A minibinder for a MarR family regulator

The target was a DNA-binding transcriptional regulator of the MarR family, from Lactobacillaceae. Its site included a helical stretch running from Lys98 to Asp119, with Leu101, Ala102, His105 and Leu108 along the way. It also took in Gln95 and Leu96 on a strand, and Met44, Ala47 and Lys48 on another helix, followed by a loop.

Target sequence: MTATDRILIELNSFIQTYATTAELVAKQSLDSTNISTTQGHLLMLLAKQPQTNRDLAQTMHLSKPAITKALKSLTSQGYITGQTSQIDKRQIEFQLTKAGLALAHRHLQAHTEIHQAIDQALNQFDTNQQNTIQEFLTKMNAIARKDPS

The binder had 71 residues and faced the site with its second and third helices.

Starting binder sequence: MSRYEELKARMEELIERAKRKLDEGKSPYAYAFEYMKGVYDNAVANKADEDYLEFILDFMEDILDTMEANQ

A model of the two together, with the target as the first chain:
Amino acid sequence: MTATDRILIELNSFIQTYATTAELVAKQSLDSTNISTTQGHLLMLLAKQPQTNRDLAQTMHLSKPAITKALKSLTSQGYITGQTSQIDKRQIEFQLTKAGLALAHRHLQAHTEIHQAIDQALNQFDTNQQNTIQEFLTKMNAIARKDPS
Amino acid sequence: MSRYEELKARMEELIERAKRKLDEGKSPYAYAFEYMKGVYDNAVANKADEDYLEFILDFMEDILDTMEANQ
């Protein structure tokens, strides 16, 4: 079995496990909202600072139409508001409402255990190795952005 | 004391409580606490209203309360 085969096996296993965990978090939210795991991540990003759809699309590695659709849904459900950006008045800057912050906090709590597990795994690697791991994941994300034609 | 000064004092108390109770950078509660502290600091920089600031402090306290309940 090649190194590529071993890495793909582990990657597919991780993706499946992560998707299952994220679905459980979203399921807990479904009784009061209809938000996706992507929207949960958007709320967490917006909790740290107001951002535009362009900034969020870059950070999330998603298309601008996908981000725009997700933000529209969050706005209509009362989790975020938009204002004209002070830096570029052609763009809308989004920020959380109180309801959005509460949901971001719940999503953060649900991810605390996986964050700890990743930290424990990374602690077995030195800084250069951690940078190499991050670079590999960035390259894999670039592949994912090219896939739907 | 103004409401903002009360919130600032509460934030300082939560930071001191966190210092006494969290392993530096090794606990999931430390990550969550520092995340919400960043949310608070950014909200102050963007002049968020005091109800919103207080709401963030409630979540920071919830993180510490949850940690203590699980120890």

All the structures and binding effects here were predicted by computation, not measured. Each variant was made from, and compared with, the best binder so far, which we will call the parent.

Variant 1. Binding was evaluated for alanine in place of Tyr35, which was predicted to hurt it. This tyrosine, on the binder's second helix, had lain against the target's Met44, Ala47, Lys48 and Leu108 and hydrogen-bonded to the Met44 backbone. With alanine, the binder could not be placed reliably. A methyl group was probably too small to span those residues, and the parent was kept.

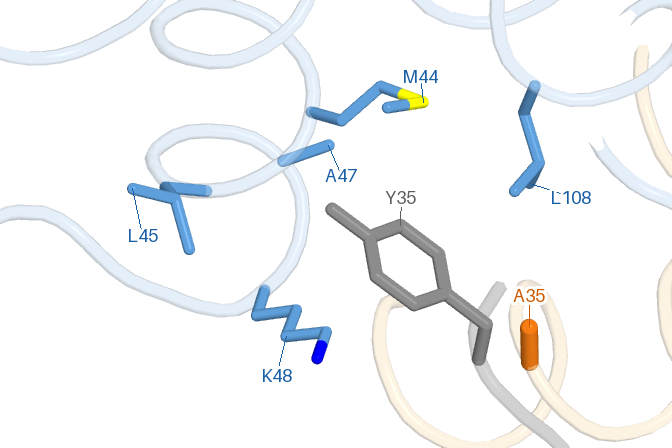
Alanine in place of Tyr35 near the target's Met44, Ala47, Lys48 and Leu108, with the old side chain gray, the new one orange and target residues blue. Here and below, any dashes link polar atoms that lie close in one sampled model; the discussion ignores those that don't recur across predictions.

Variant 2. Predicted binding with serine in place of Tyr31 improved. The tyrosine, one turn earlier on the same helix, had touched the target's Leu108 and His115, whereas serine made no lasting contact. Losing contacts does not explain a gain, though the bulky ring may have hindered the helix from settling. This variant became the parent.

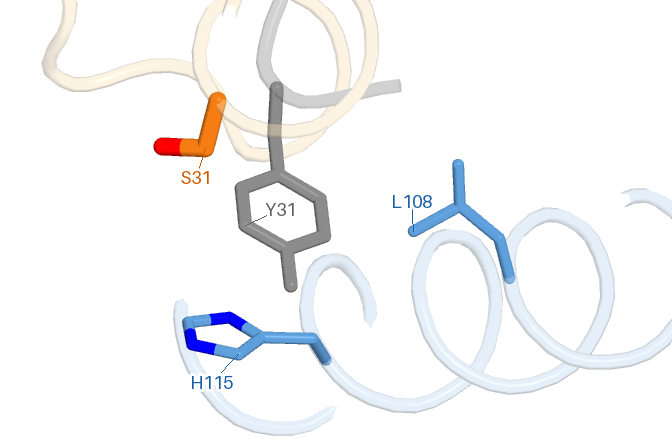
Serine in place of Tyr31, with the target's Leu108 and His115.

Variant 3. For the variant with alanine in place of Phe55 and valine in place of Phe59, the interface was predicted to bind much worse. These rings on the binder's third helix had together covered the target's Lys98, Leu101, Ala102 and His105. Shrinking both presumably removed too much nonpolar surface, and no dependable binding position emerged. The parent stayed.

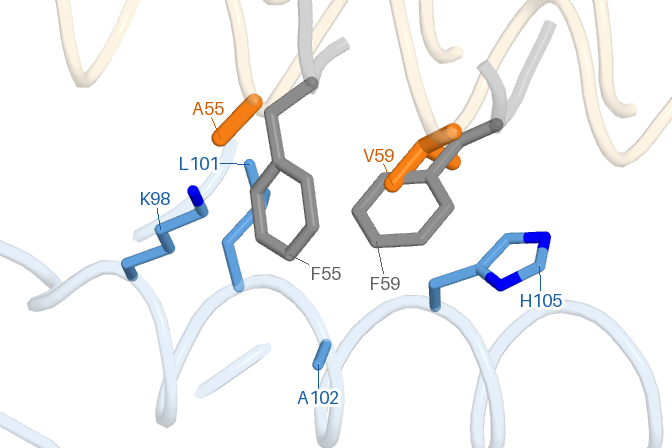
Alanine in place of Phe55 and valine in place of Phe59, with the target's Lys98, Leu101, Ala102 and His105.

Variant 4. Methionine in place of Phe55, again with valine in place of Phe59, had a strongly unfavorable predicted effect on binding. Methionine is longer and more adaptable than alanine, yet the binder's placement was still uncertain. Suspicion fell on the valine shared by both variants, although it was never tested alone. Neither mutation was kept.

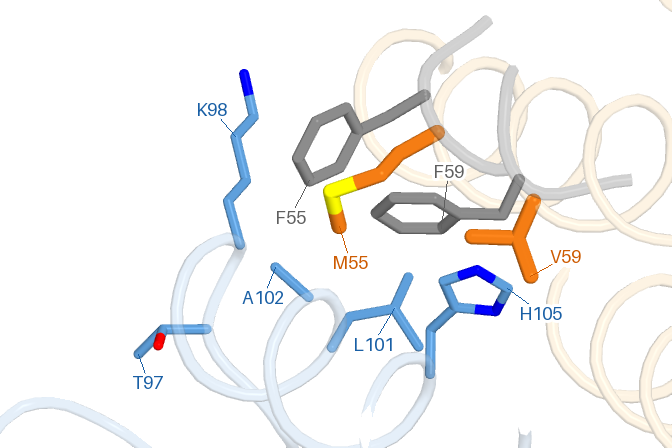
Methionine in place of Phe55 and valine in place of Phe59, with the target's Lys98, Leu101, Ala102 and His105.

Variant 5. We come to arginine in place of Ala48, which was predicted to help binding greatly. From the loop between the binder's second and third helices, alanine had made no steady contact. Arginine, long and rich in hydrogen-bond donors, reached the backbone of the target's Leu96 and bonded to it. The binder's Asn42 also gained contact with the target's Lys48 and Gln49, and its Asn46 with Pro50, while its Thr66 lost a hydrogen bond to Gln109. The arginine seemed to anchor the loop end of the binder, and this variant became the parent.

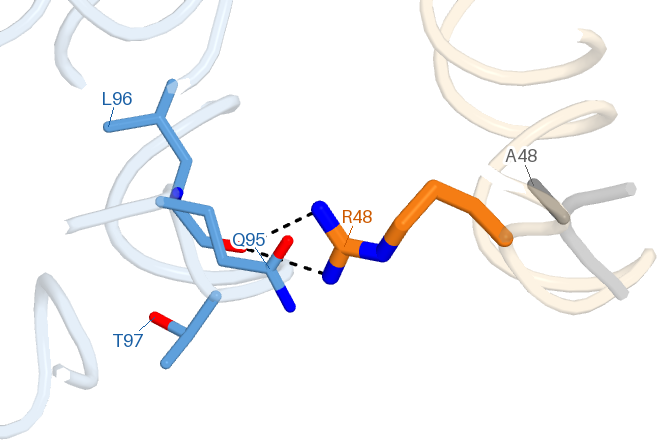
Arginine in place of Ala48, with the target's Gln95, Leu96 and Thr97.

Variant 6. With methionine in place of Asp62, computed binding worsened. The aspartate, on the third helix, had formed hydrogen bonds with the target's His105 and Gln109. Methionine merely rested against His105, and the binder's Ile63 lost its own contact with that histidine. These polar target residues apparently suited a hydrogen-bond acceptor better than a greasy chain, so aspartate remained.

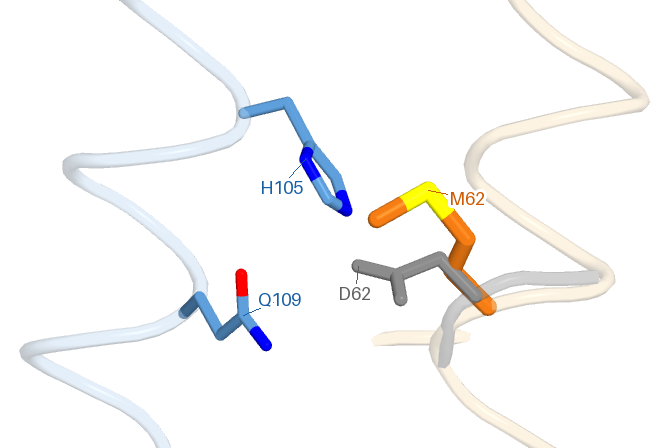
Methionine in place of Asp62, with the target's His105 and Gln109.

Variant 7. The variant with methionine in place of Arg48 was predicted to bind worse. Methionine touched the target's Gln95 but could not reproduce the hydrogen bond to the Leu96 backbone, which the binder's Tyr52 took up instead. The binder's Asn42 lost its bond to the backbone of the target's Lys48, and its Asn46 parted from Pro50. Length alone did not seem enough in this loop, which pointed to the polar tip of arginine. The parent was retained.

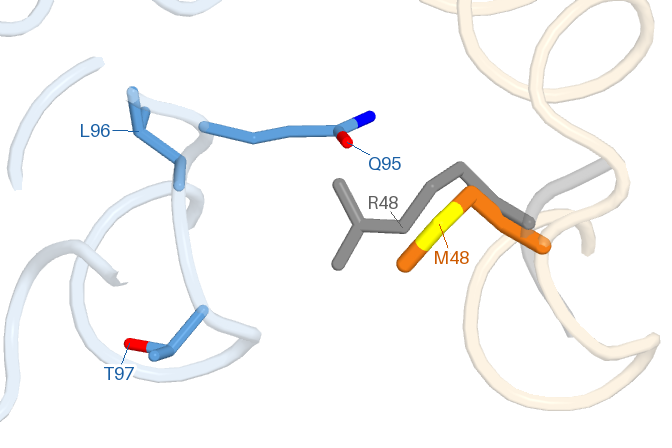
Methionine in place of Arg48, with the target's Gln95, Leu96 and Thr97.

Variant 8. The predicted effect of leucine in place of Tyr52 was unfavorable for binding. Sitting early in the third helix, leucine met the same target residues as tyrosine had, Lys98 and Leu101, but the binder's Phe55 lost touch with Leu101. The broader ring may have covered this patch more fully and supported its neighbor. Tyrosine stayed.

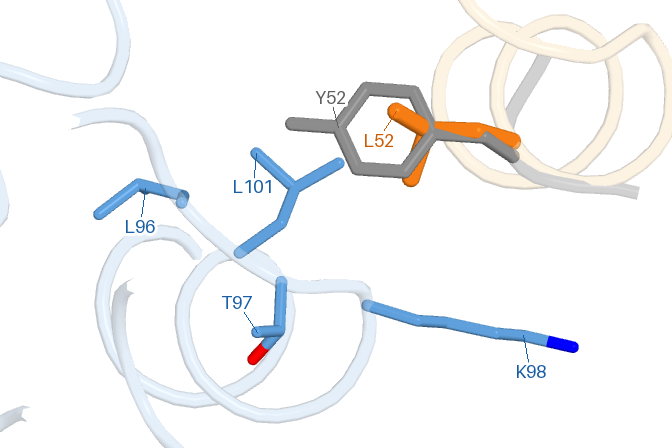
Leucine in place of Tyr52, with the target's Lys98 and Leu101.

Variant 9. Binding was evaluated for glycine in place of Tyr35 together with phenylalanine in place of Ile63, which was predicted to hurt it severely. Tyr35 had linked the target's Met44, Lys48 and Leu108, and Ile63, on the third helix, had leaned on His105. The variant had no trustworthy bound arrangement. Glycine removes the side chain and tends to loosen a helix, so it was a plausible cause, but the added ring may have contributed too. Both mutations were dropped.

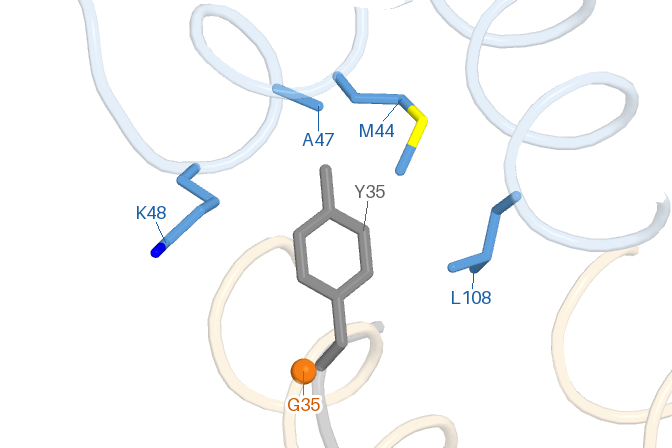
Glycine in place of Tyr35, overlaid on the parent's pose, with the target's Met44, Ala47, Lys48 and Leu108.

Variant 10. Modelled binding with tryptophan in place of Ile56 worsened sharply. The isoleucine, on the third helix, had nestled against the target's Leu101, and with tryptophan the binder's position became uncertain. The large indole probably did not fit a space suited to isoleucine's shape. The parent was unchanged.

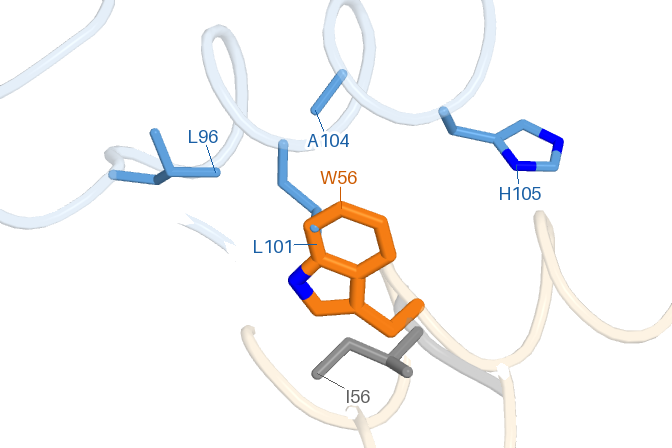
Tryptophan in place of Ile56, overlaid on the parent's pose, with the target's Leu96, Leu101, Ala104 and His105.

Variant 11. For the variant with methionine in place of Ala32 and glutamate in place of Phe59, the interface was expected to bind far worse. On the second helix, methionine kept alanine's contact with the target's Leu108 and added Gln109 and Thr112. Glutamate hydrogen-bonded to His105 but gave up the ring's contacts with Leu101 and Ala102, and the binder's Asp62 lost its bonds to His105 and Gln109. A charge on this nonpolar patch, perhaps competing with Asp62, could explain the result, though methionine might equally have crowded the interface. Neither was carried forward.

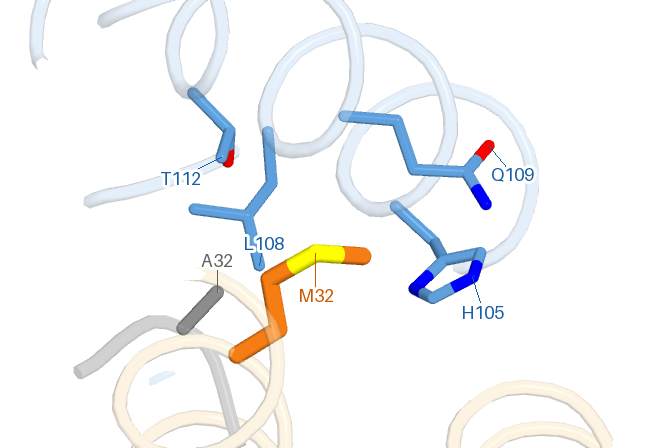
Methionine in place of Ala32, with the target's His105, Leu108, Gln109 and Thr112.

Variant 12. Asparagine in place of Ile63 was unfavorable for predicted binding. It turned a nonpolar contact with the target's His105 into a hydrogen bond, but the binder's Asp62 lost its bond to that histidine, and its Asn42 lost contact with the target's Gln49. The new bond seemed to displace an existing one rather than add to it. Isoleucine was kept.

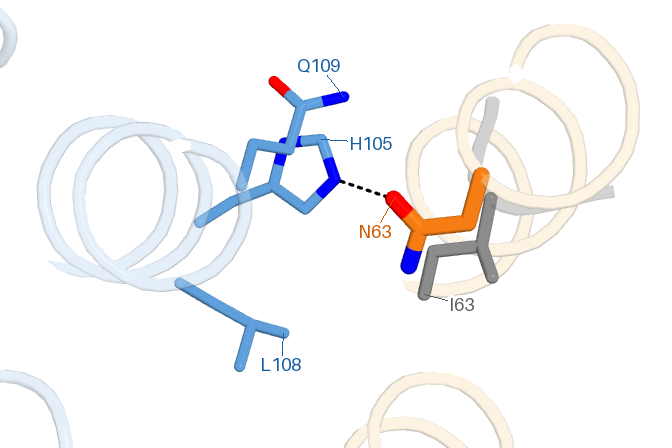
Asparagine in place of Ile63, with the target's His105, Leu108 and Gln109.

Variant 13. Next came leucine in place of Ile63, which was predicted neither to help nor to hurt binding appreciably. Leucine did not hold isoleucine's contact with the target's His105, and the binder's Phe55 slipped off Ala102. Direct contact from position 63 thus looked dispensable, suggesting that asparagine's cost had come from disturbing its neighbors. The parent stayed.

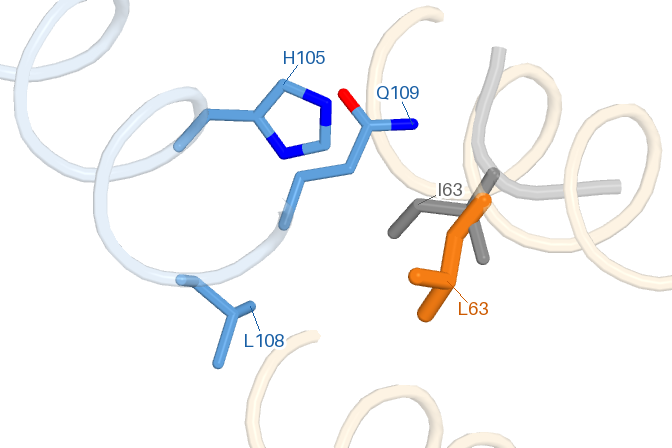
Leucine in place of Ile63, with the target's His105, Leu108 and Gln109.

Variant 14. With phenylalanine in place of Tyr35, predicted binding held about steady. The hydrogen bond to the target's Met44 backbone went with the hydroxyl, but the ring lay against Met44, Ala47, Lys48 and Leu108. The binder's Thr66 regained its bond to Gln109, while its Phe55 left Ala102. Set beside alanine and glycine, this suggested that the ring mattered more than the hydroxyl. With no clear gain, tyrosine remained.

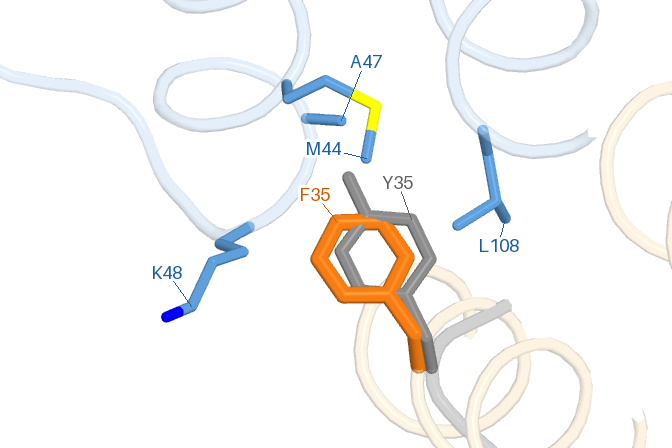
Phenylalanine in place of Tyr35, with the target's Met44, Ala47, Lys48 and Leu108.

Variant 15. The variant with leucine in place of Ile56 was predicted to bind much worse. Isoleucine had touched the target's Leu101, and leucine left the binder without a reliable placement. The two are the same size and differ in branching, so shape may have mattered, as with tryptophan, but the contacts did not explain so large a loss. The parent was retained.

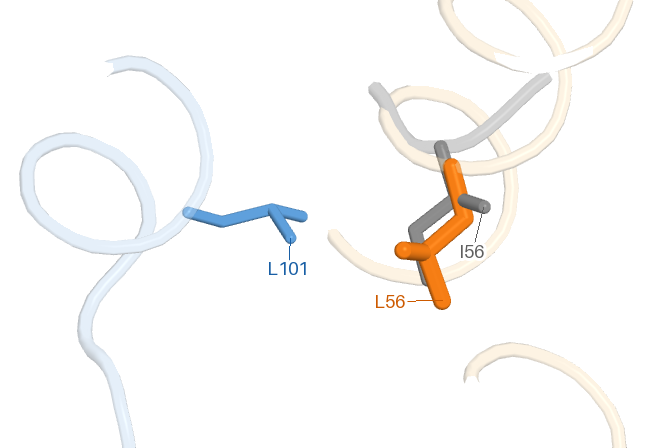
Leucine in place of Ile56, with the target's Leu101.

Variant 16. Serine in place of Asn42, combined with glutamine in place of Phe55, had a favorable predicted effect on binding. On the second helix, serine preserved the hydrogen bond to the backbone of the target's Lys48 while shedding asparagine's other contacts with Lys48 and Gln49. Glutamine stayed against the target's Lys98 and Leu101, gave up Ala102, and added a hydrogen bond to the Lys98 backbone. Its amide may have suited this partly polar spot, but the two mutations' contributions could not be separated. Both were carried forward.

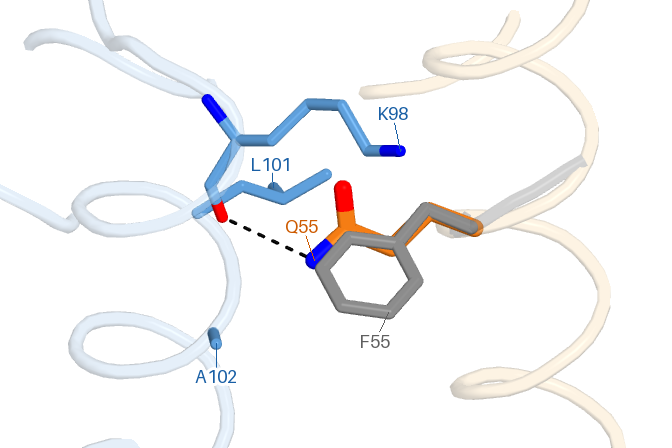
Glutamine in place of Phe55, with the target's Lys98, Leu101 and Ala102.

That variant was the best overall, carrying Ser31, Ser42, Arg48 and Gln55. Its interface was modelled with confidence, and it was predicted to bind far better than the starting design.

Final binder sequence: MSRYEELKARMEELIERAKRKLDEGKSPYASAFEYMKGVYDSAVANKRDEDYLEQILDFMEDILDTMEANQ

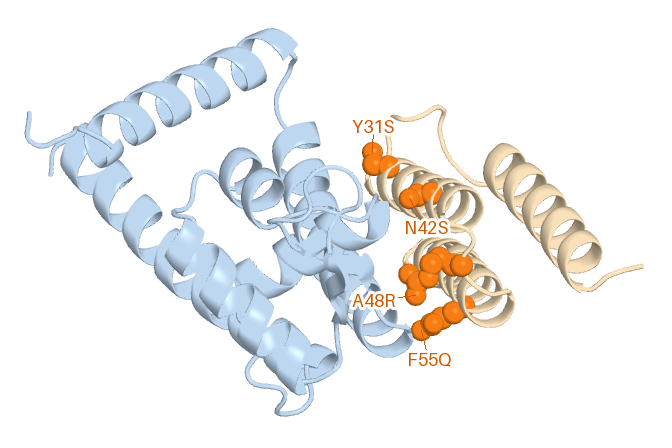
The whole final complex, with the target pale blue, the binder pale orange and the side chains that differ from the start as orange spheres.

So what did this target want from a binder? The predictions favored a nonpolar center: an aromatic ring at binder position 35 across the target's Met44, Lys48 and Leu108, with the binder's Tyr52 and Ile56 against Leu101. They also favored keeping the binder's Phe59 over Leu101, Ala102 and His105, though it was only ever changed alongside another residue.

Around that center, they favored hydrogen bonds, from the binder's Arg48 to the target's Leu96 backbone and from its Asp62 to His105 and Gln109. The binder's Ser42 and Gln55, each bonding to target backbone, were favored as a pair. Serine was preferred to tyrosine at binder position 31, and position 63 accepted isoleucine or leucine.

The predictions argued against stripping the ring from binder position 35, putting leucine at 52, putting leucine or tryptophan at 56, or trading the polar groups at 48 and 62 for methionine. They also disfavored new polar side chains near the target's His105 that cost the binder's Asp62 its hydrogen bond there.